Fitting a helical minibinder to a Listeria YopX domain protein

How can a small helical protein grip a surface that mixes acidic side chains, aromatic rings and polar loops? Burying a ring can be favorable, but burying a charge or a hydroxyl is costly unless it finds a partner. That is the problem posed by this target, a YopX protein domain-containing protein from Listeria. Every structure and outcome here is computed, and none rests on a binding measurement.

The target sequence, which may be one domain of the protein, is: MIRINDLWNREELLIKNGIHFSDGSGVEVEISYYPVPDIKKGHYFSFLDVYKEDQENMTKIDVFKEIKLSNGFYCCVGEGSYGSEGFVAYLDERKNLLWVLYSETSNPFVNIMEECEGIVVAESSANFKIRLDVNKPTSLILK

The starting binder, 93 residues long, is: MRRARRRRPRSTKELVARAEELIREMSDEEVERFRRMLEEAREVYNERLAKAFDPEFDEFFTEEEEERFRGVLRRLNILLLVIERRAERRRAQ

The target offers D62, F64 and E79 on strands, alongside loops carrying Y33 and Y34, S81 to S84, E104 to P108, and S125. The binder meets them with three helices and neighboring loops. Each step makes a mutation in the best design so far and is compared with that design.

What happens with R70->Y? The binder's R70, in helix 3, rests against target Y82 and G83, hydrogen bonds to S84 and the G83 backbone, and forms a salt bridge with E104. The predicted effect is strongly negative. The tyrosine touches only target S84, and the binder shifts, with its T12 losing hold of target D62. A rigid, neutral ring probably cannot follow this loop as a flexible, positive chain does. The starting design stays.

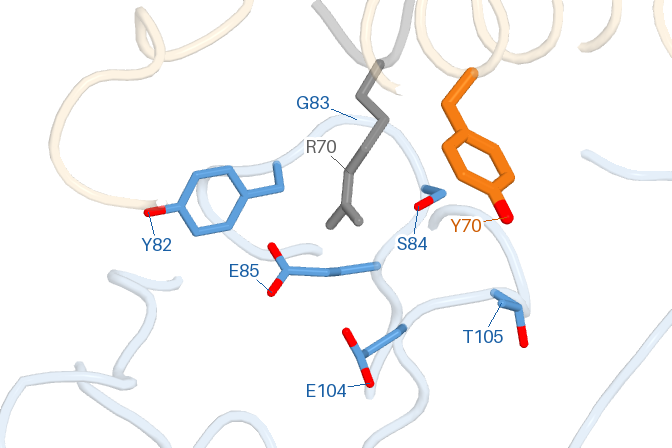
R70->Y near target Y82, G83, S84 and E104, with the old side chain gray, the new one orange and target residues blue. The close-ups each come from a single predicted structure, whose polar contacts are dashed; the text follows the consensus of the predictions, so the two can differ.

Does R3->N matter? The binder's R3, in the N-terminal loop, only grazes target N57. The mutation has a negative predicted effect and is dropped. Asparagine finds no lasting partner on the target. Losing a positive charge near an acidic surface may contribute, but so faint a contact does not explain the result.

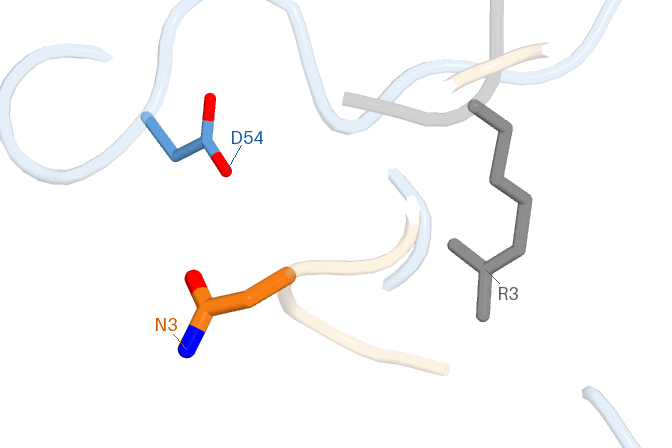
R3->N shown with target D54.

How does the binder take L73->F? Its L73, in helix 3, lies against target S84. The predicted effect is negative and large, so leucine remains. The variant has no reliable modelled placement on the target, which leaves no new contacts to read. One plausible inference is that the ring is too bulky or too stiff for the space.

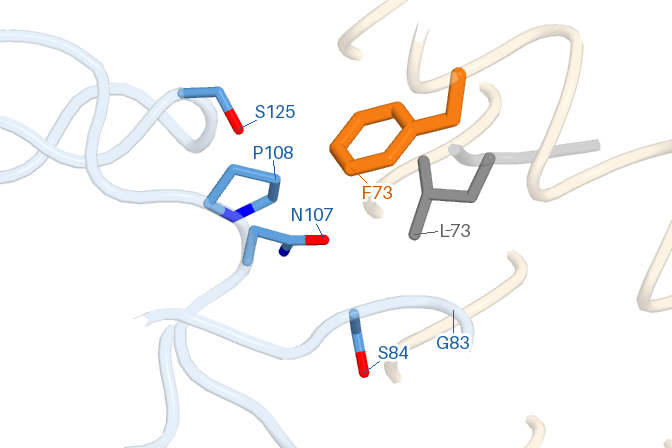
L73->F among target G83, S84, N107, P108 and S125.

What follows from T12->N? The binder's T12, in helix 1, hydrogen bonds to target D62 and E79 while packing against D62 and F64. Here the predicted effect is strongly negative, and the mutation is discarded. Again the complex cannot be modelled with confidence. An amide reaches farther than a hydroxyl and has a different geometry, so it may not fit between the two carboxylates.

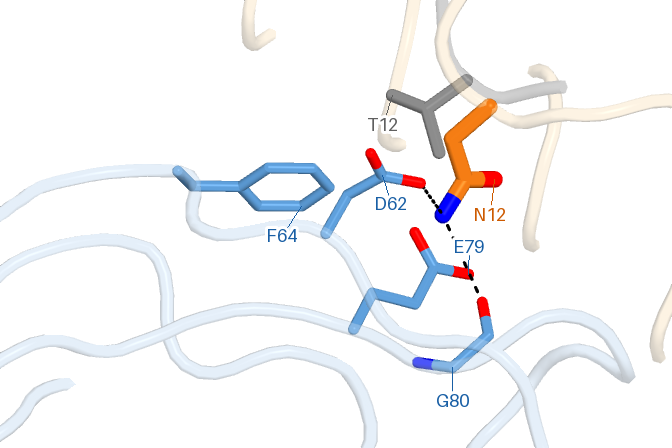
T12->N beside target D62, F64 and E79.

And what of T12->S, at the same threonine lying against target D62, F64 and E79? The predicted effect is positive, and this becomes the best design so far. Serine keeps the threonine's contacts and adds a backbone hydrogen bond to target D62, while binder R74 now packs against target E79. Keeping the hydroxyl and shedding the methyl probably lets the helix settle more snugly, which would also fit the result with the larger asparagine.

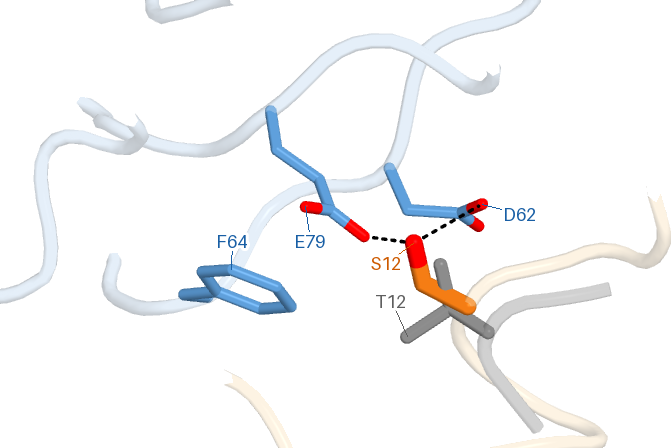
T12->S beside target D62, F64 and E79.

What does F53->W do? The binder's F53, in helix 2, touches only target T105. A large positive effect is predicted, and the design carrying T12->S/F53->W is now the best so far. Tryptophan lies against target Y33 and S84 as well as T105. Binder N46 also gains a backbone hydrogen bond to target Y33, and binder L81 reaches target V110. The broader indole appears to bridge loops that the phenyl ring could not span.

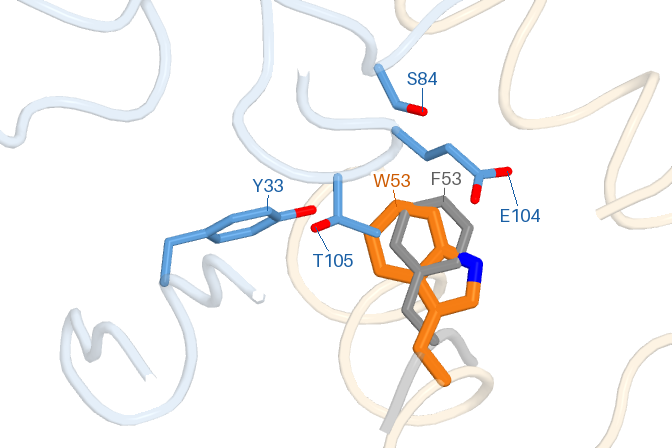
F53->W among target Y33, S84, E104 and T105.

How does R6->Y fare? The binder's R6, in the N-terminal loop, packs against target Y82. The predicted effect is negative, so arginine is retained. The new tyrosine merely brushes Y82, and binder N46, A50 and W53 each lose a contact with target Y33. An arginine can lay its charged end over an aromatic face, and a second ring evidently makes a poor substitute here. Why the distant contacts change is unclear.

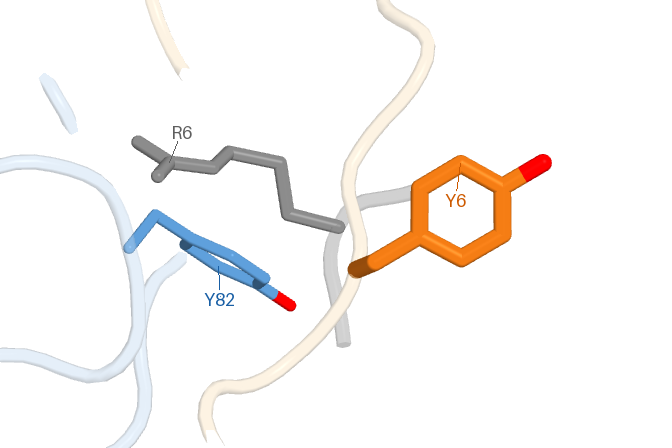
R6->Y shown with target Y82.

What comes of M1->R? The binder's first residue touches target E104 and hydrogen bonds to it through its backbone. The predicted effect is neutral, and the mutation is not carried forward. Arginine leaves E104 and forms a salt bridge with target D54. This looks like an even trade at a mobile chain end, where an exposed ion pair competes with water.

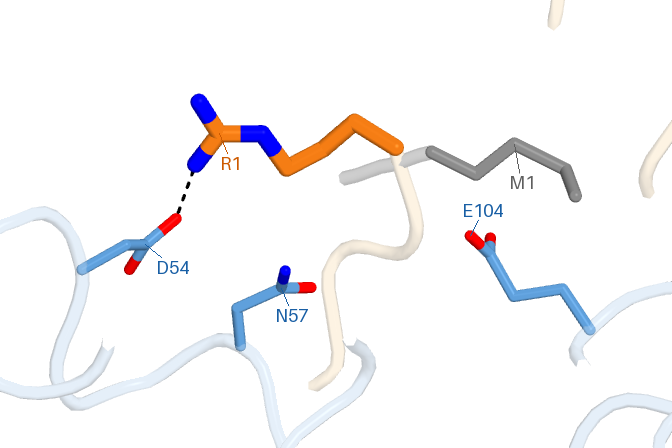
M1->R with target D54, N57 and E104.

What is the result of W53->T? The binder's W53 spans target Y33, S84 and T105. The predicted effect is sharply negative, and tryptophan stays. Threonine makes no consistent contact with the target, binder N46 and A50 lose contacts with target Y33, and binder K51 comes away from target Y34. A short side chain probably cannot cross the gap, and its β-branching is also less suited to a helix.

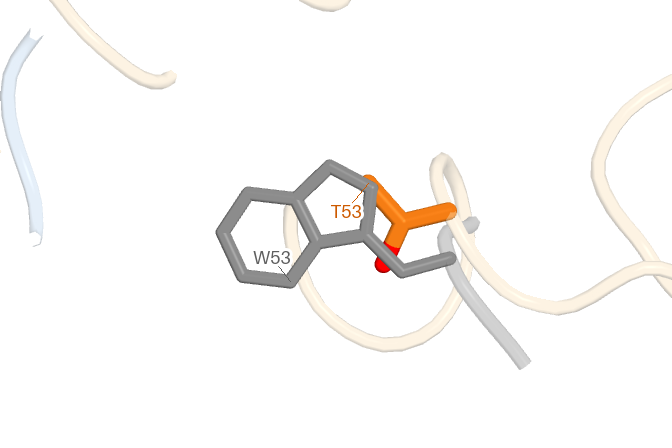
W53->T, with no target residue drawn.

Does W53->G, replacing the same ring against target Y33, S84 and T105, behave differently? Its predicted effect is also strongly negative, and it too is set aside. Glycine has no steady partner, and the same N46 and A50 contacts with target Y33 disappear. Glycine can loosen a helix, but the simplest reading of all four residues tried here is that this position needs a large side chain to reach the target.

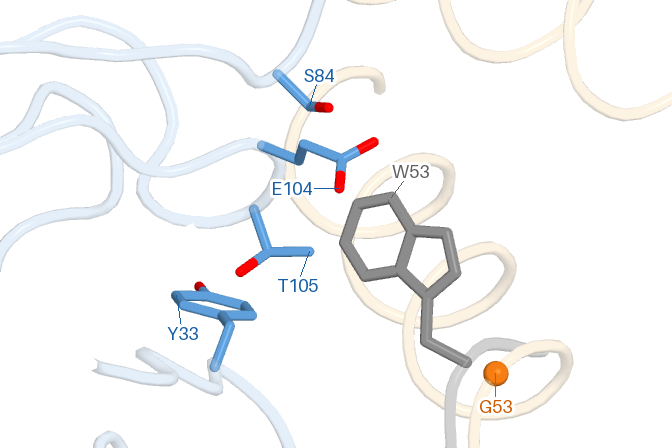
W53->G with target Y33, S84, E104 and T105.

What about R2->K? The binder's R2, in the N-terminal loop, makes only glancing contact with target D54 and N57. The predicted effect is essentially nil, and the best design so far is unchanged. Lysine still skims D54. The charge is conserved and neither side chain is closely engaged, so there is probably little to gain or lose.

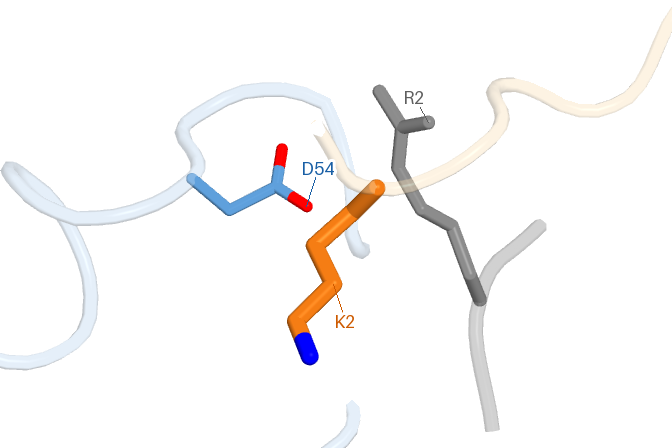
R2->K shown with target D54.

Where does R42->E lead? The binder's R42, in helix 2, hydrogen bonds to the backbone of target S125. This mutation has a negative predicted effect and is not kept. Glutamate loses that bond and only grazes target Y33. The binder shifts, bringing its K13 onto target F64 but taking its P9 off target Y82. Arginine can donate a hydrogen bond to a backbone carbonyl and a carboxylate cannot, which likely accounts for the loss.

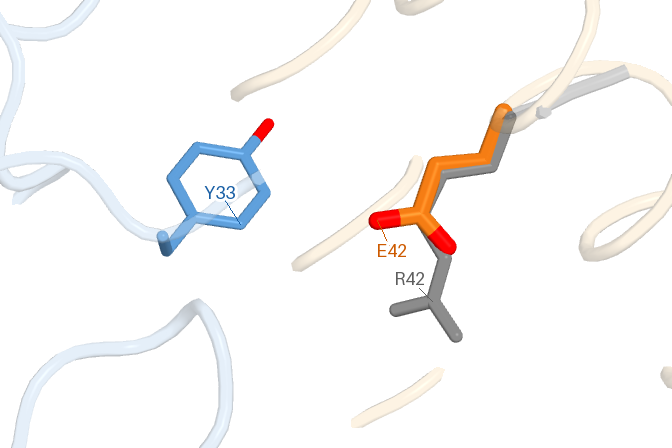
R42->E shown with target Y33.

How does L73->F behave now that the binder carries T12->S/F53->W? Its leucine still rests on target S84. Once more the predicted effect is strongly negative, and leucine stays. As before, no dependable arrangement of the complex emerges. The same result in both backgrounds suggests a local limit on size or shape that the other mutations do not relieve.

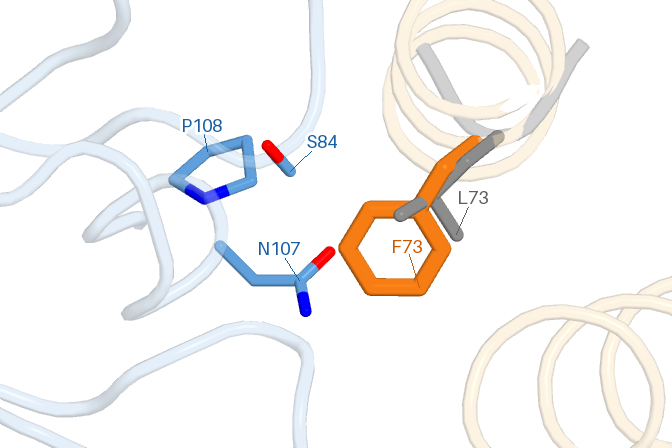
L73->F with target S84, N107 and P108.

What does N46->E bring? The binder's N46, in helix 2, packs against target Y33, hydrogen bonds to Y33 and N107, and also bonds to Y33 through its backbone. The prediction is a large negative effect, so asparagine is kept. Glutamate touches target Y33 and Y34 but makes none of those hydrogen bonds, and binder A50 and W53 lose Y33. An amide both donates and accepts, and a longer, charged acceptor probably cannot fill that role.

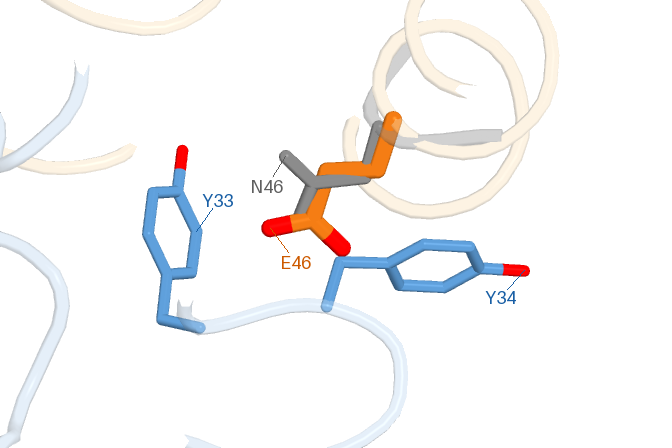
N46->E shown with target Y33 and Y34.

How much does E47->D change? The binder's E47, also in helix 2, packs against target Y34 and hydrogen bonds to it. The predicted effect is negative by a wide margin, and glutamate remains. Aspartate makes no persistent target contact, and binder N46 loses its backbone bond to target Y33. The charge is the same, so the likely cause is reach, with the side chain falling one methylene short of the tyrosine.

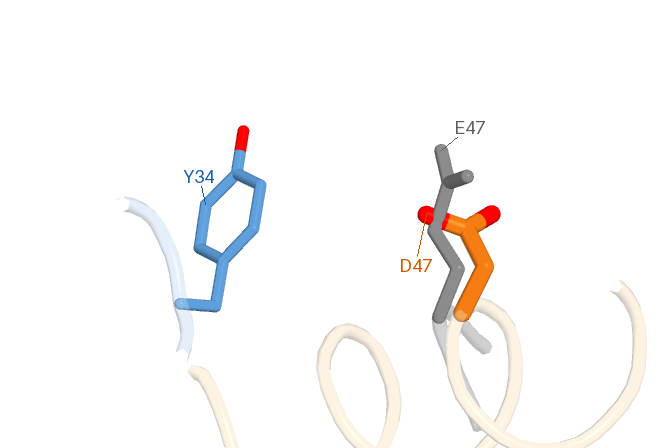
E47->D beside target Y34.

What happens with I78->R? The binder's I78, in helix 3, scarcely meets target E79. The predicted effect is negative, and the mutation is left behind. Arginine does form salt bridges with target D62 and E79. However, binder S12 loses its hydrogen bond to E79 and its packing on target F64, and binder R74 no longer packs against E79. The newcomer seems to compete for acids that are already well paired, so new salt bridges need not mean a better design.

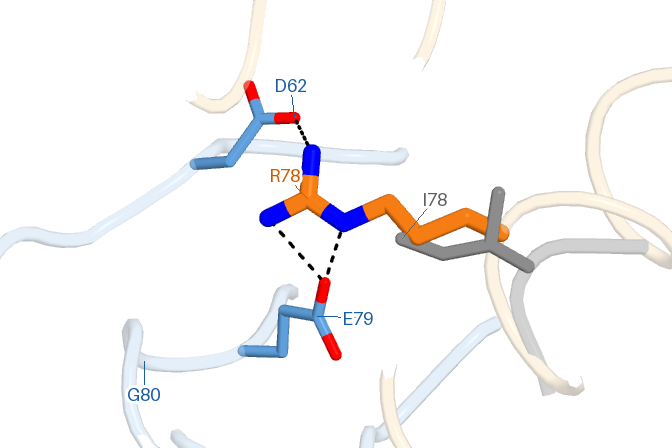
I78->R with target D62, E79 and G80.

How does R70->K compare? In the best design so far, binder R70 lies along target Y82 and G83 and hydrogen bonds to S84 and the G83 backbone. The predicted effect is neutral, so arginine is left in place. Lysine packs against target Y82, G83 and S84 without those hydrogen bonds, and binder S12 loses its bond to target E79. Taken with the tyrosine result, this suggests that a flexible, positive chain matters more than arginine's particular bonds.

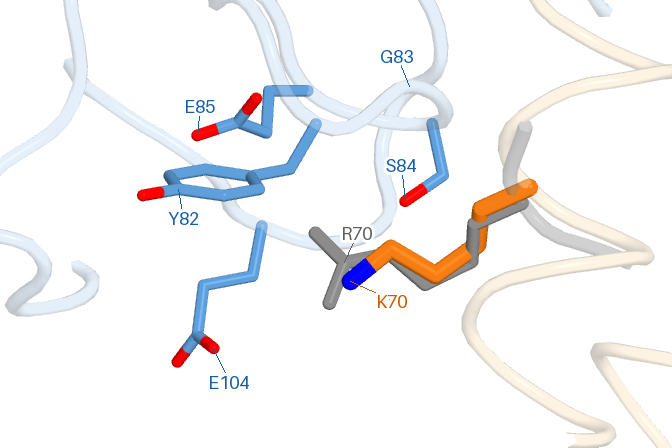
R70->K with target Y82, G83, S84, E85 and E104.

What does K51->R do? The binder's K51, in helix 2, leans on target Y34. Little or no effect is predicted, and lysine is retained. Arginine leans on the same ring. Either long side chain can presumably cover the tyrosine while leaving its charge in water.

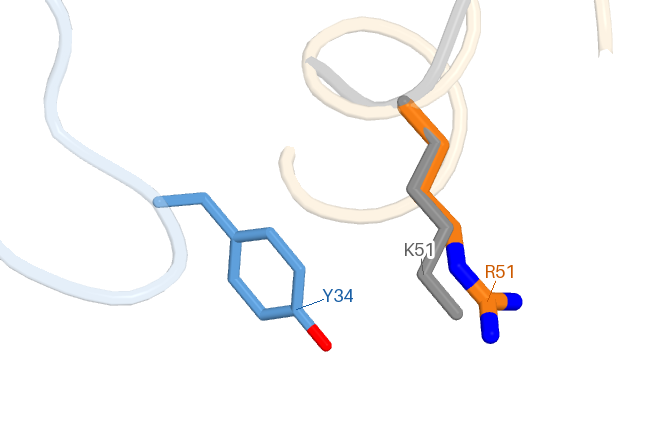
K51->R beside target Y34.

The best design overall carries T12->S/F53->W. It is predicted to be far better than the starting binder, and its interface is modelled with confidence.

Its sequence is: MRRARRRRPRSSKELVARAEELIREMSDEEVERFRRMLEEAREVYNERLAKAWDPEFDEFFTEEEEERFRGVLRRLNILLLVIERRAERRRAQ

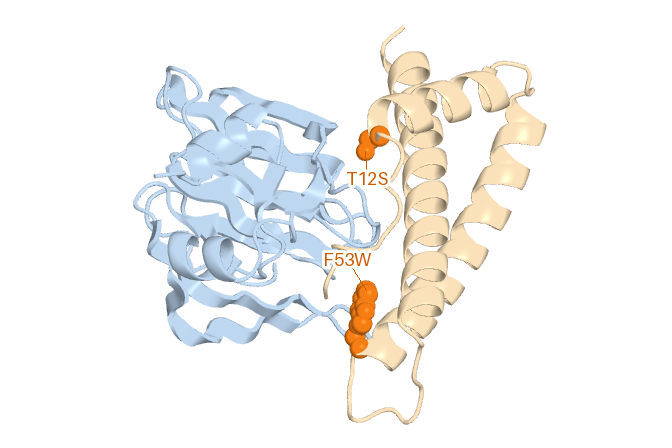
The whole final complex, with the target pale blue, the binder pale orange and the side chains that differ from the start as orange spheres.

What, then, does this target want from a binder? Around target Y33 and Y34, the predictions favor a closely fitted helix 2. Binder position 53 does best with tryptophan, spanning target Y33, S84 and T105. Position 46 favors an amide that bonds to target Y33 and N107, and position 47 needs the reach of glutamate to meet target Y34. Position 42 favors a donor for the target S125 backbone, while 51 accepts lysine or arginine.

At target D62, F64 and E79, the predictions favor a small hydroxyl at binder position 12, with serine ahead of threonine. Along the target's S81 to S84 loop, they favor a flexible, positive residue at binder position 70 and leucine over phenylalanine at 73. Binder R74, N77, L81 and R85 also contribute modelled contacts, but are untested. In the binder's N-terminal loop, the mutations at 1 and 2 are tolerated, whereas arginine is preferred at 3 and 6, both lying against target Y82 in the final model.

The predictions disfavor small residues at binder position 53, a shorter acid at 47, glutamate at 42 or 46, asparagine at 12, and the aromatic rings tried at 6, 70 and 73. They also argue against an arginine at 78, which appears to crowd target acids that already have partners.